# Nanobody substitutions against a Margulisiibacteriota transcriptional regulator

The target is a transcriptional regulator from unclassified Candidatus Margulisiibacteriota.

Target sequence: MVISKKNIRIAEVIKALGHAVRFQILAELLKVENDCNVSTIQKILKVPQSALSQHLTLLKNKGFLNSRSYGVERYYFIKDAKIKTYIRNLLAS

Starting nanobody, numbered sequentially: QVQLVESGGGLVQAGGSLRLSCAASERIDSRYDVGWFRQAPGKEREFVAAILIVFDFTDYADSVKGRFTISRDNNKNTISLQMNSLKPEDTAVYYCAANRGRPGYSYRRGYDHWGQGTQVTVSS

Co-folded model of the target and the binder:
Amino acid sequence: MVISKKNIRIAEVIKALGHAVRFQILAELLKVENDCNVSTIQKILKVPQSALSQHLTLLKNKGFLNSRSYGVERYYFIKDAKIKTYIRNLLAS
Amino acid sequence: QVQLVESGGGLVQAGGSLRLSCAASERIDSRYDVGWFRQAPGKEREFVAAILIVFDFTDYADSVKGRFTISRDNNKNTISLQMNSLKPEDTAVYYCAANRGRPGYSYRRGYDHWGQGTQVTVSS
């Protein structure tokens, strides 16, 4: 019996959530209807820009966030409603 | 569409205080951001202060930080700007602006709804 590819993927997703700053990013982005630019996220969380950028990139690569550009600014949002529901349920526990 | 009306402007001596109010035609719920901007004669409109209601977060231009306070009144239809320690360089038309967080929005600019403005004149 080998460890399933599905369970390996789920374990990597859970590991991505296991950081207080990354989870806080998700909690704040749940509050917005559309998206939020990096500078606003930084000011709300008071996290150094380089660390914030690394966390946002990791969350995007793990499938929690998408991004889009407007001019020279980058905006982040939670990828879909299923992910929003999962994060909401974790916050309610 | 939300409509905004500013009030509380006037003439005041340097070092004095004024309280501006922004009354909204509909309830300003947590989905709104509200900003104050100002424009002096011959200058571009500049950011003064904002309240991001959903985040319970306020931000200020460096030139007014520590002197101005943006707040939401208890009735939740009014956003106020308390301006203390006023200086002649604070003389401008002050505008209230609101937005409901459209894609690509930034609270320092890009607001969709604007008031008509109220004049603040600070004499030395």

All structures and binding effects here are computed predictions, not measurements.

## P103L/S106D

Is P103L/S106D a predicted gain, loss or wash against the starting baseline? A loss. In CDR3, P103 rests against target N34, while S106 grazes target N37, E73 and Y75. The variant has no reliable pose. Losing proline may loosen the loop, but the two effects cannot be separated.

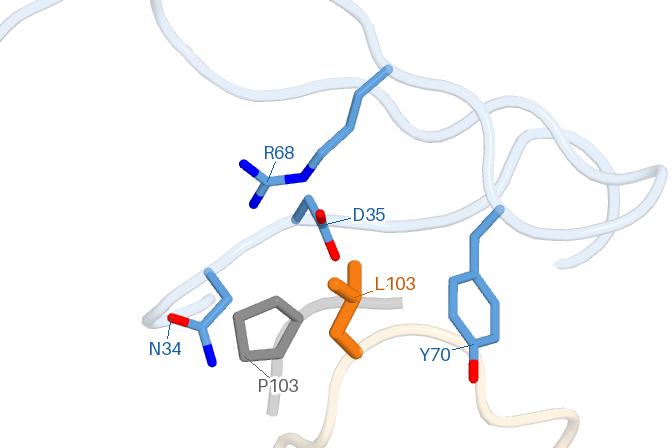
P103L near target N34, D35, R68 and Y70, with the old side chain gray, the new one orange and target residues blue. Only one of the repeated predictions is pictured each time, with dashes for its possible hydrogen bonds; a bond that most other predictions lack is treated as absent in the text.

## F55L

What would you expect F55L to do to binding? Probably weaken it greatly. F55 in CDR2 lies against target E28, K31, V32 and I44, and with leucine no dependable pose emerges. This patch seems to need a broad ring as well as hydrophobicity.

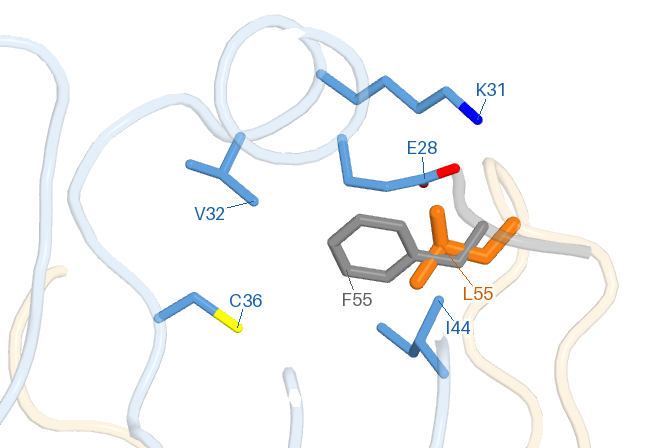
F55L overlaid on the baseline pose, with target E28, K31, V32 and I44.

## R109N

Does R109N increase predicted binding, decrease it or leave it unchanged? It decreases it sharply. R109 in CDR3 forms a salt bridge with target E73, which short, neutral asparagine cannot reproduce. That may be why the variant's placement is uncertain.

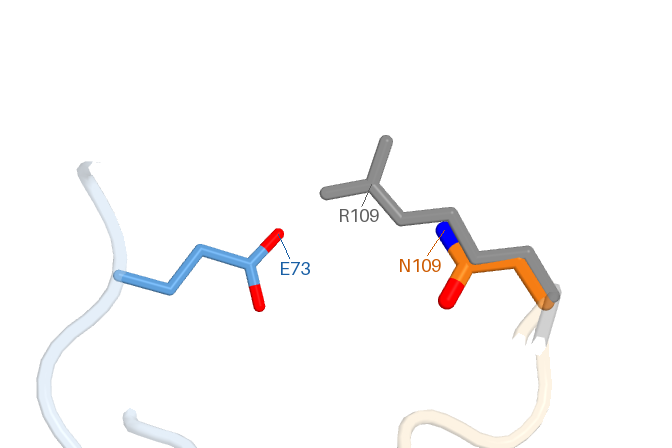
R109N overlaid on the baseline pose, with target E73.

## F57Y/D59K

Is modelled binding tighter, looser or the same with F57Y/D59K? Much looser. In CDR2, F57 leans on target K43 and I44, and D59 pairs with the charge of K43. No convincing pose remains. Lysine facing lysine is a plausible cause, though the added hydroxyl could also contribute.

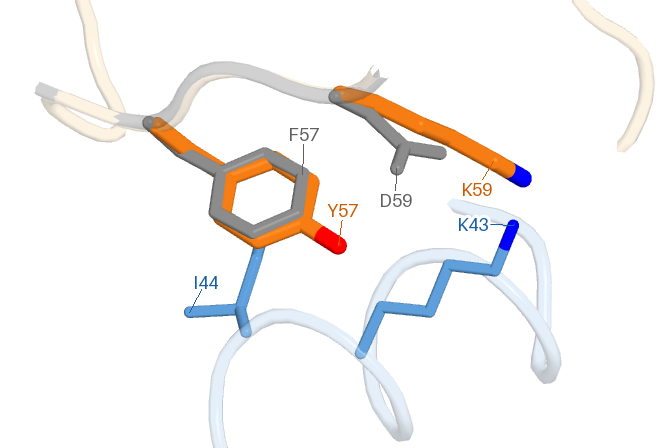
F57Y/D59K overlaid on the baseline pose, with target K43 and I44.

## G101R

Does G101R improve predicted binding over the baseline? Yes, and it is carried forward. G101 in CDR3 makes a backbone hydrogen bond to target N34, whereas arginine only brushes V32, N34, D35 and C36 in that target loop. Its charge may suit acidic D35, but such light contacts do not clearly explain the gain.

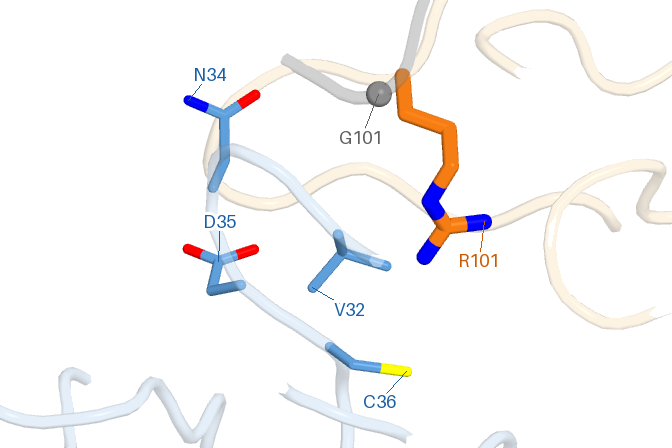
G101R beside target V32, N34, D35 and C36.

## R101M/G104K

What's the verdict on R101M/G104K? Unfavourable, with far weaker predicted binding. The nanobody loses the charge at 101 and gains a long side chain at G104, whose backbone hydrogen-bonds to target D35 and Y75. Either could account for the lack of a credible pose.

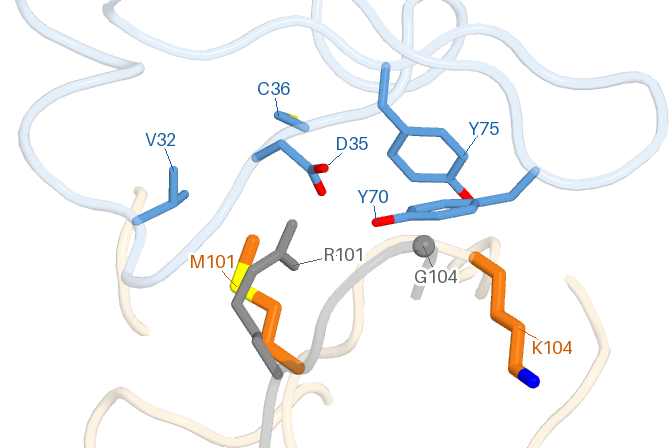
R101M/G104K with target V32, D35, C36, Y70 and Y75.

## V54A/S106D

Gain, loss or wash for V54A/S106D? A predicted gain, and both join G101R in the baseline. Alanine in CDR2 keeps valine's contact with target K31. Where S106 only skims target Y75, aspartate hydrogen-bonds to target N37, despite nearing the like-charged E73. Nanobody R101 also settles against target V32 and bonds to the D35 backbone. These polar contacts may help, but neither substitution can be credited alone.

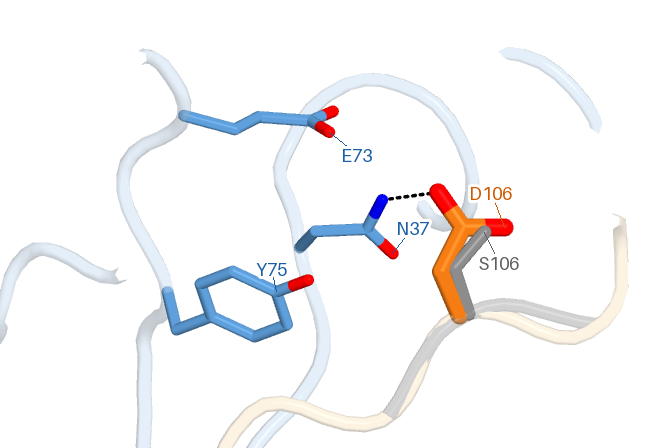
S106D near target N37, E73 and Y75.

## Y105K

How would you expect Y105K to affect binding? Probably weaken it. Y105 in CDR3 lightly touches target D35, N37 and Y75, and lysine grazes only Y75. Nanobody R101 and G104 both lose their hydrogen bonds to target D35. New bonds from R101 to target N34 and Y107 to target K43 apparently do not compensate.

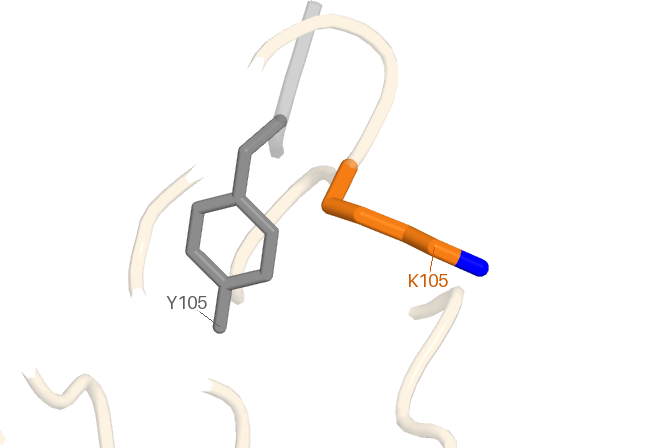
Y105K, with no target residue close enough to draw.

## F55I

Is predicted binding increased, decreased or unchanged by F55I? Greatly decreased. The ring of F55 now covers target C36 along with E28, K31, V32 and I44, and isoleucine yields no trustworthy pose. Like leucine, it probably cannot span this surface.

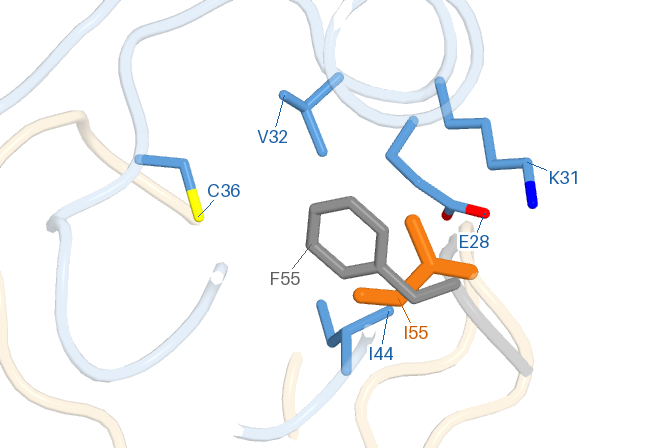
F55I overlaid on the baseline pose, with target E28, K31, V32, C36 and I44.

## L52A/D59M

Tighter, looser or the same with L52A/D59M? Far looser, by prediction. L52 in CDR2 only skims target T40, while D59 holds the salt bridge to target K43. The variant finds no settled position. Losing that bridge is a likely factor, although leucine may also support its own loop.

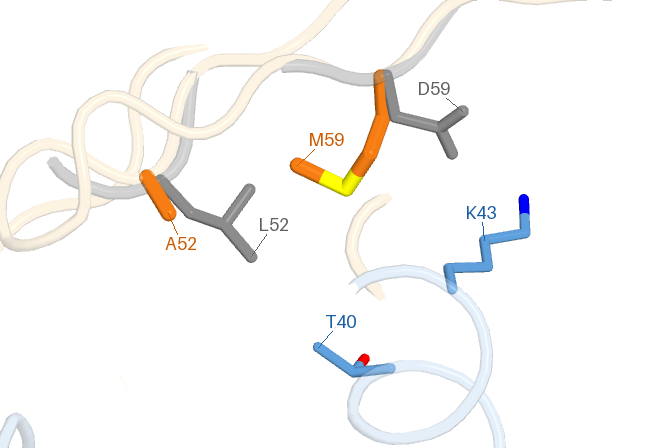
L52A/D59M overlaid on the baseline pose, with target T40 and K43.

## Y107M

Compared with the baseline, does Y107M improve modelled binding? No, it declines steeply. Methionine sits against target T40 just as this CDR3 tyrosine does, while nanobody R101 trades its bond to target D35 for one to N34. The rigid ring may brace the loop, but the contacts hardly explain so large a drop.

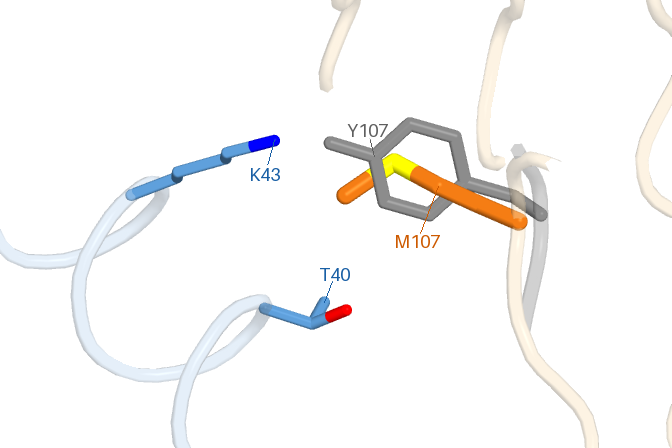
Y107M beside target T40 and K43.

## Y105N

What's the verdict on Y105N? Favourable: predicted binding improves, and N105 enters the baseline. Tyrosine's glancing contacts give way to a backbone hydrogen bond with target Y75. Nanobody Y107 bonds to target K43 and D106 is no longer close to target E73, but both also happen with Y105K. The likelier advantage is that compact asparagine lets the backbone reach Y75 while preserving the loop's bonds to target D35.

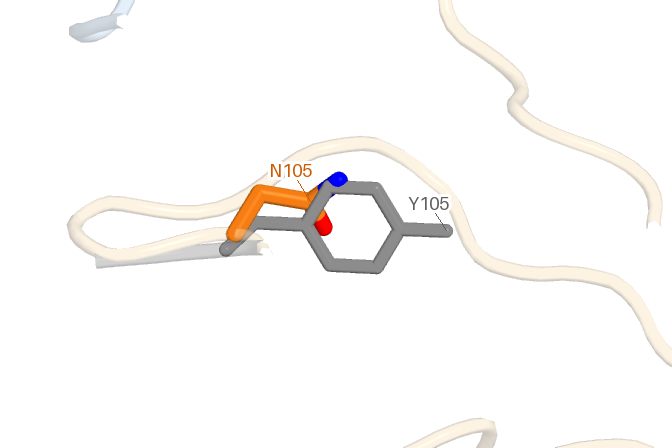
Y105N, with no target residue near enough to show.

## F55K/F57R

Is F55K/F57R a gain, loss or wash? A large predicted loss. Both CDR2 rings contact target I44, with F55 also against target K31 and F57 against K43. No reliable pose survives, plausibly because flexible positive side chains replace nonpolar packing next to those lysines.

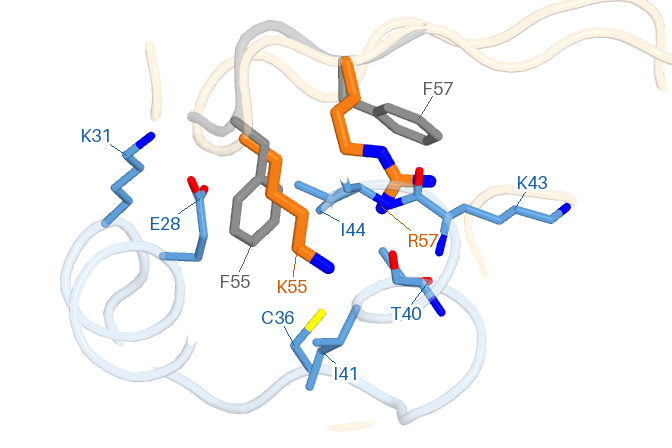
F55K/F57R overlaid on the baseline pose, with target E28, K31, K43 and I44.

## G104K

What should G104K alone do to binding? Probably weaken it severely. Lysine keeps the backbone bond to target D35 and gains contact with target Y70, but loses glycine's bond to Y75. The loop seems to need glycine's small size or backbone freedom here, which could also explain the R101M/G104K result.

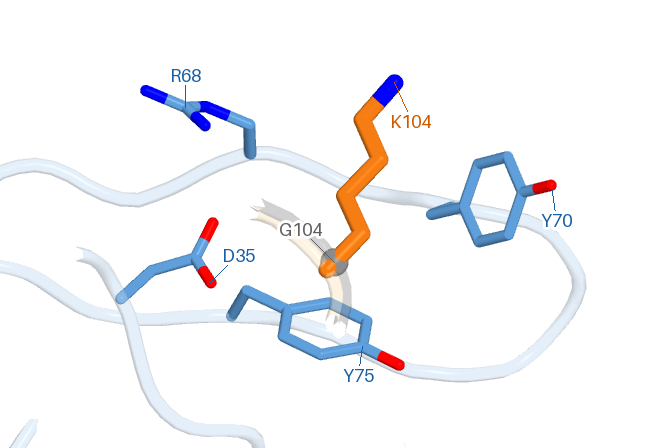
G104K among target D35, R68, Y70 and Y75.

## R101G/Y107R

Does R101G/Y107R raise predicted binding, lower it or leave it alone? It lowers it greatly. G101 bonds to target N34 in place of arginine's contacts with V32 and D35. R107 holds no stable contact, giving up tyrosine's hold on target T40 and K43. The pose shifts: nanobody P103 moves from target N34 to V32, and G104 loses its bonds to target D35 and Y75. Both substitutions may contribute.

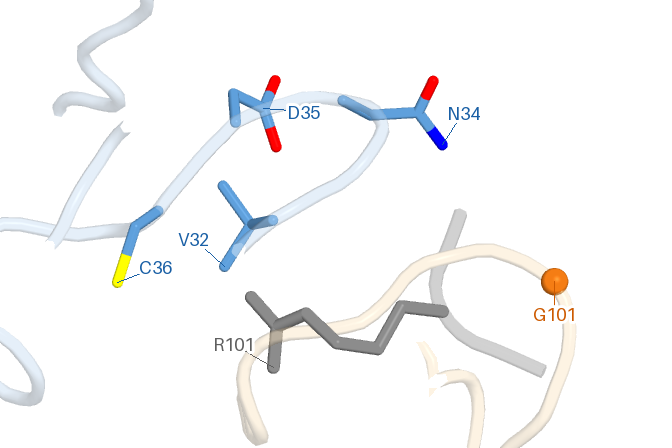
R101G beside target V32, N34, D35 and C36.

## F55R

Is binding modelled as tighter, looser or the same with F55R? Much looser. Arginine might in principle pair with target E28, yet no dependable pose appears. It is probably a poor replacement for a ring lying on target V32, C36 and I44.

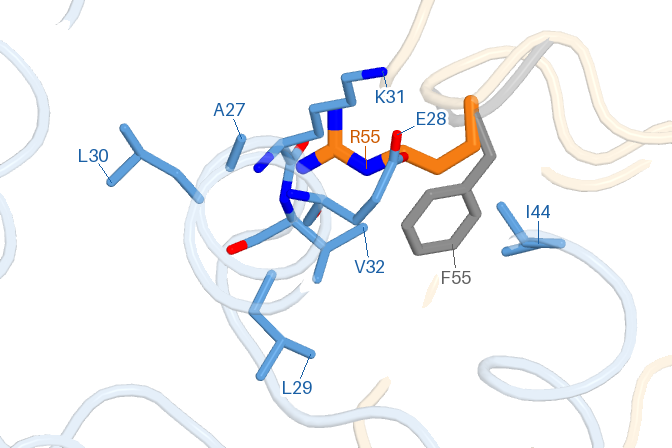
F55R overlaid on the baseline pose, with target E28, K31, V32 and I44.

## R101N

Does R101N improve on the baseline's predicted binding? No, it declines. Like glycine, asparagine makes a backbone bond to target N34, and it gives up arginine's packing on V32 and bond to the D35 backbone. Reach, and perhaps charge, appear to matter here.

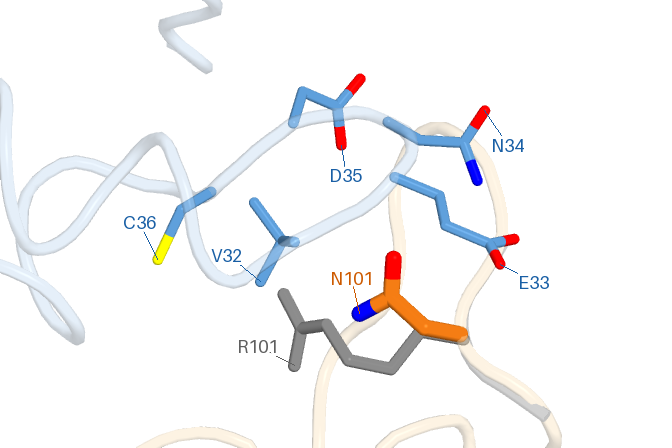
R101N near target V32, N34, D35 and C36.

## F57I

What's the verdict on F57I? Unfavourable, with weaker predicted binding. Isoleucine still meets target K43 and I44, and nanobody D59 now presses against K43. However, nanobody Y107 loses its contacts with target T40 and K43, suggesting that the ring at 57 helps organize its neighbours.

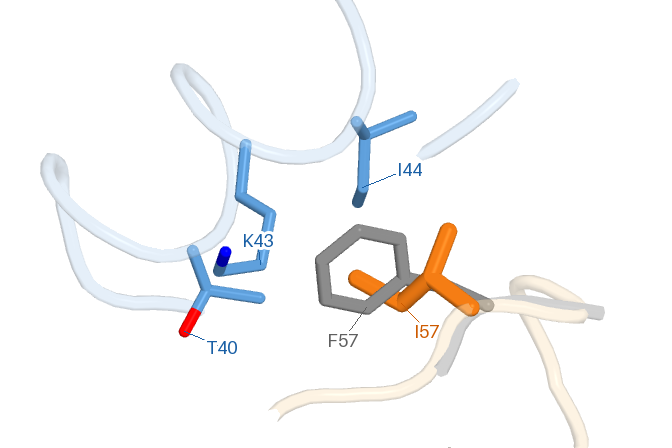
F57I with target T40, K43 and I44.

## F57W

Gain, loss or wash for F57W? A predicted wash, so F57 stays. Tryptophan lies against target K43 and I44 as phenylalanine does. A larger ring seems to fit without adding anything useful.

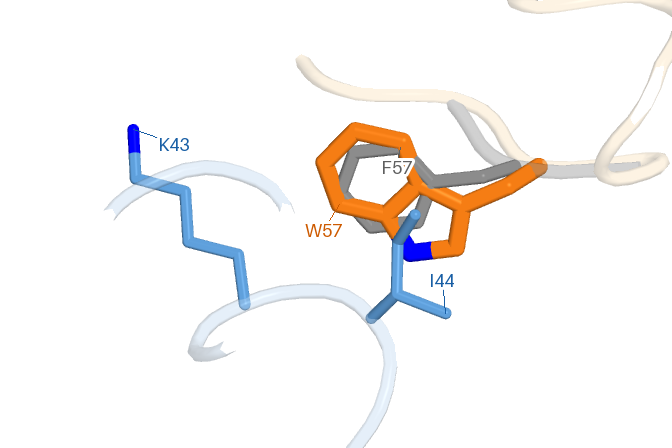
F57W beside target K43 and I44.

## V54A/G101R/Y105N/S106D

Which design is best overall? The one carrying V54A/G101R/Y105N/S106D, which has a confidently modelled interface and far better predicted binding than the start.

Final nanobody: QVQLVESGGGLVQAGGSLRLSCAASERIDSRYDVGWFRQAPGKEREFVAAILIAFDFTDYADSVKGRFTISRDNNKNTISLQMNSLKPEDTAVYYCAANRRRPGNDYRRGYDHWGQGTQVTVSS

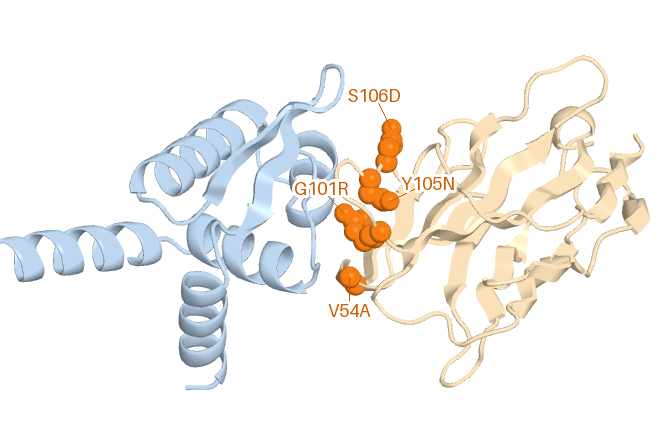
The final complex, with the target pale blue, the nanobody pale orange and substituted side chains as orange spheres.

## What does this target want from a binder?

In CDR2, the predictions favor aromatic rings. F55 covers target E28, K31, V32, C36 and I44, and accepts none of the aliphatic or basic replacements tried. Position 57 takes phenylalanine or tryptophan against target K43 and I44. Alanine suffices at 54, and an acid at 59 complements target K43, though D59 is never changed alone.

In CDR3, they favor a long arginine at 101 reaching target V32 and D35, with P103 against target N34. Glycine at 104 and compact asparagine at 105 suit backbone bonding to target Y75, with G104 also holding D35. Tyrosine at 107 engages target T40 and K43. R109 is worth keeping and D106 is accommodated, although their earlier bonds to target E73 and N37, respectively, are not among the final interface's main contacts.

The predictions argue against removing the rings at 55, 57 or 107, placing lysine at 104 or 105, and, less certainly, adding positive charge near target K43.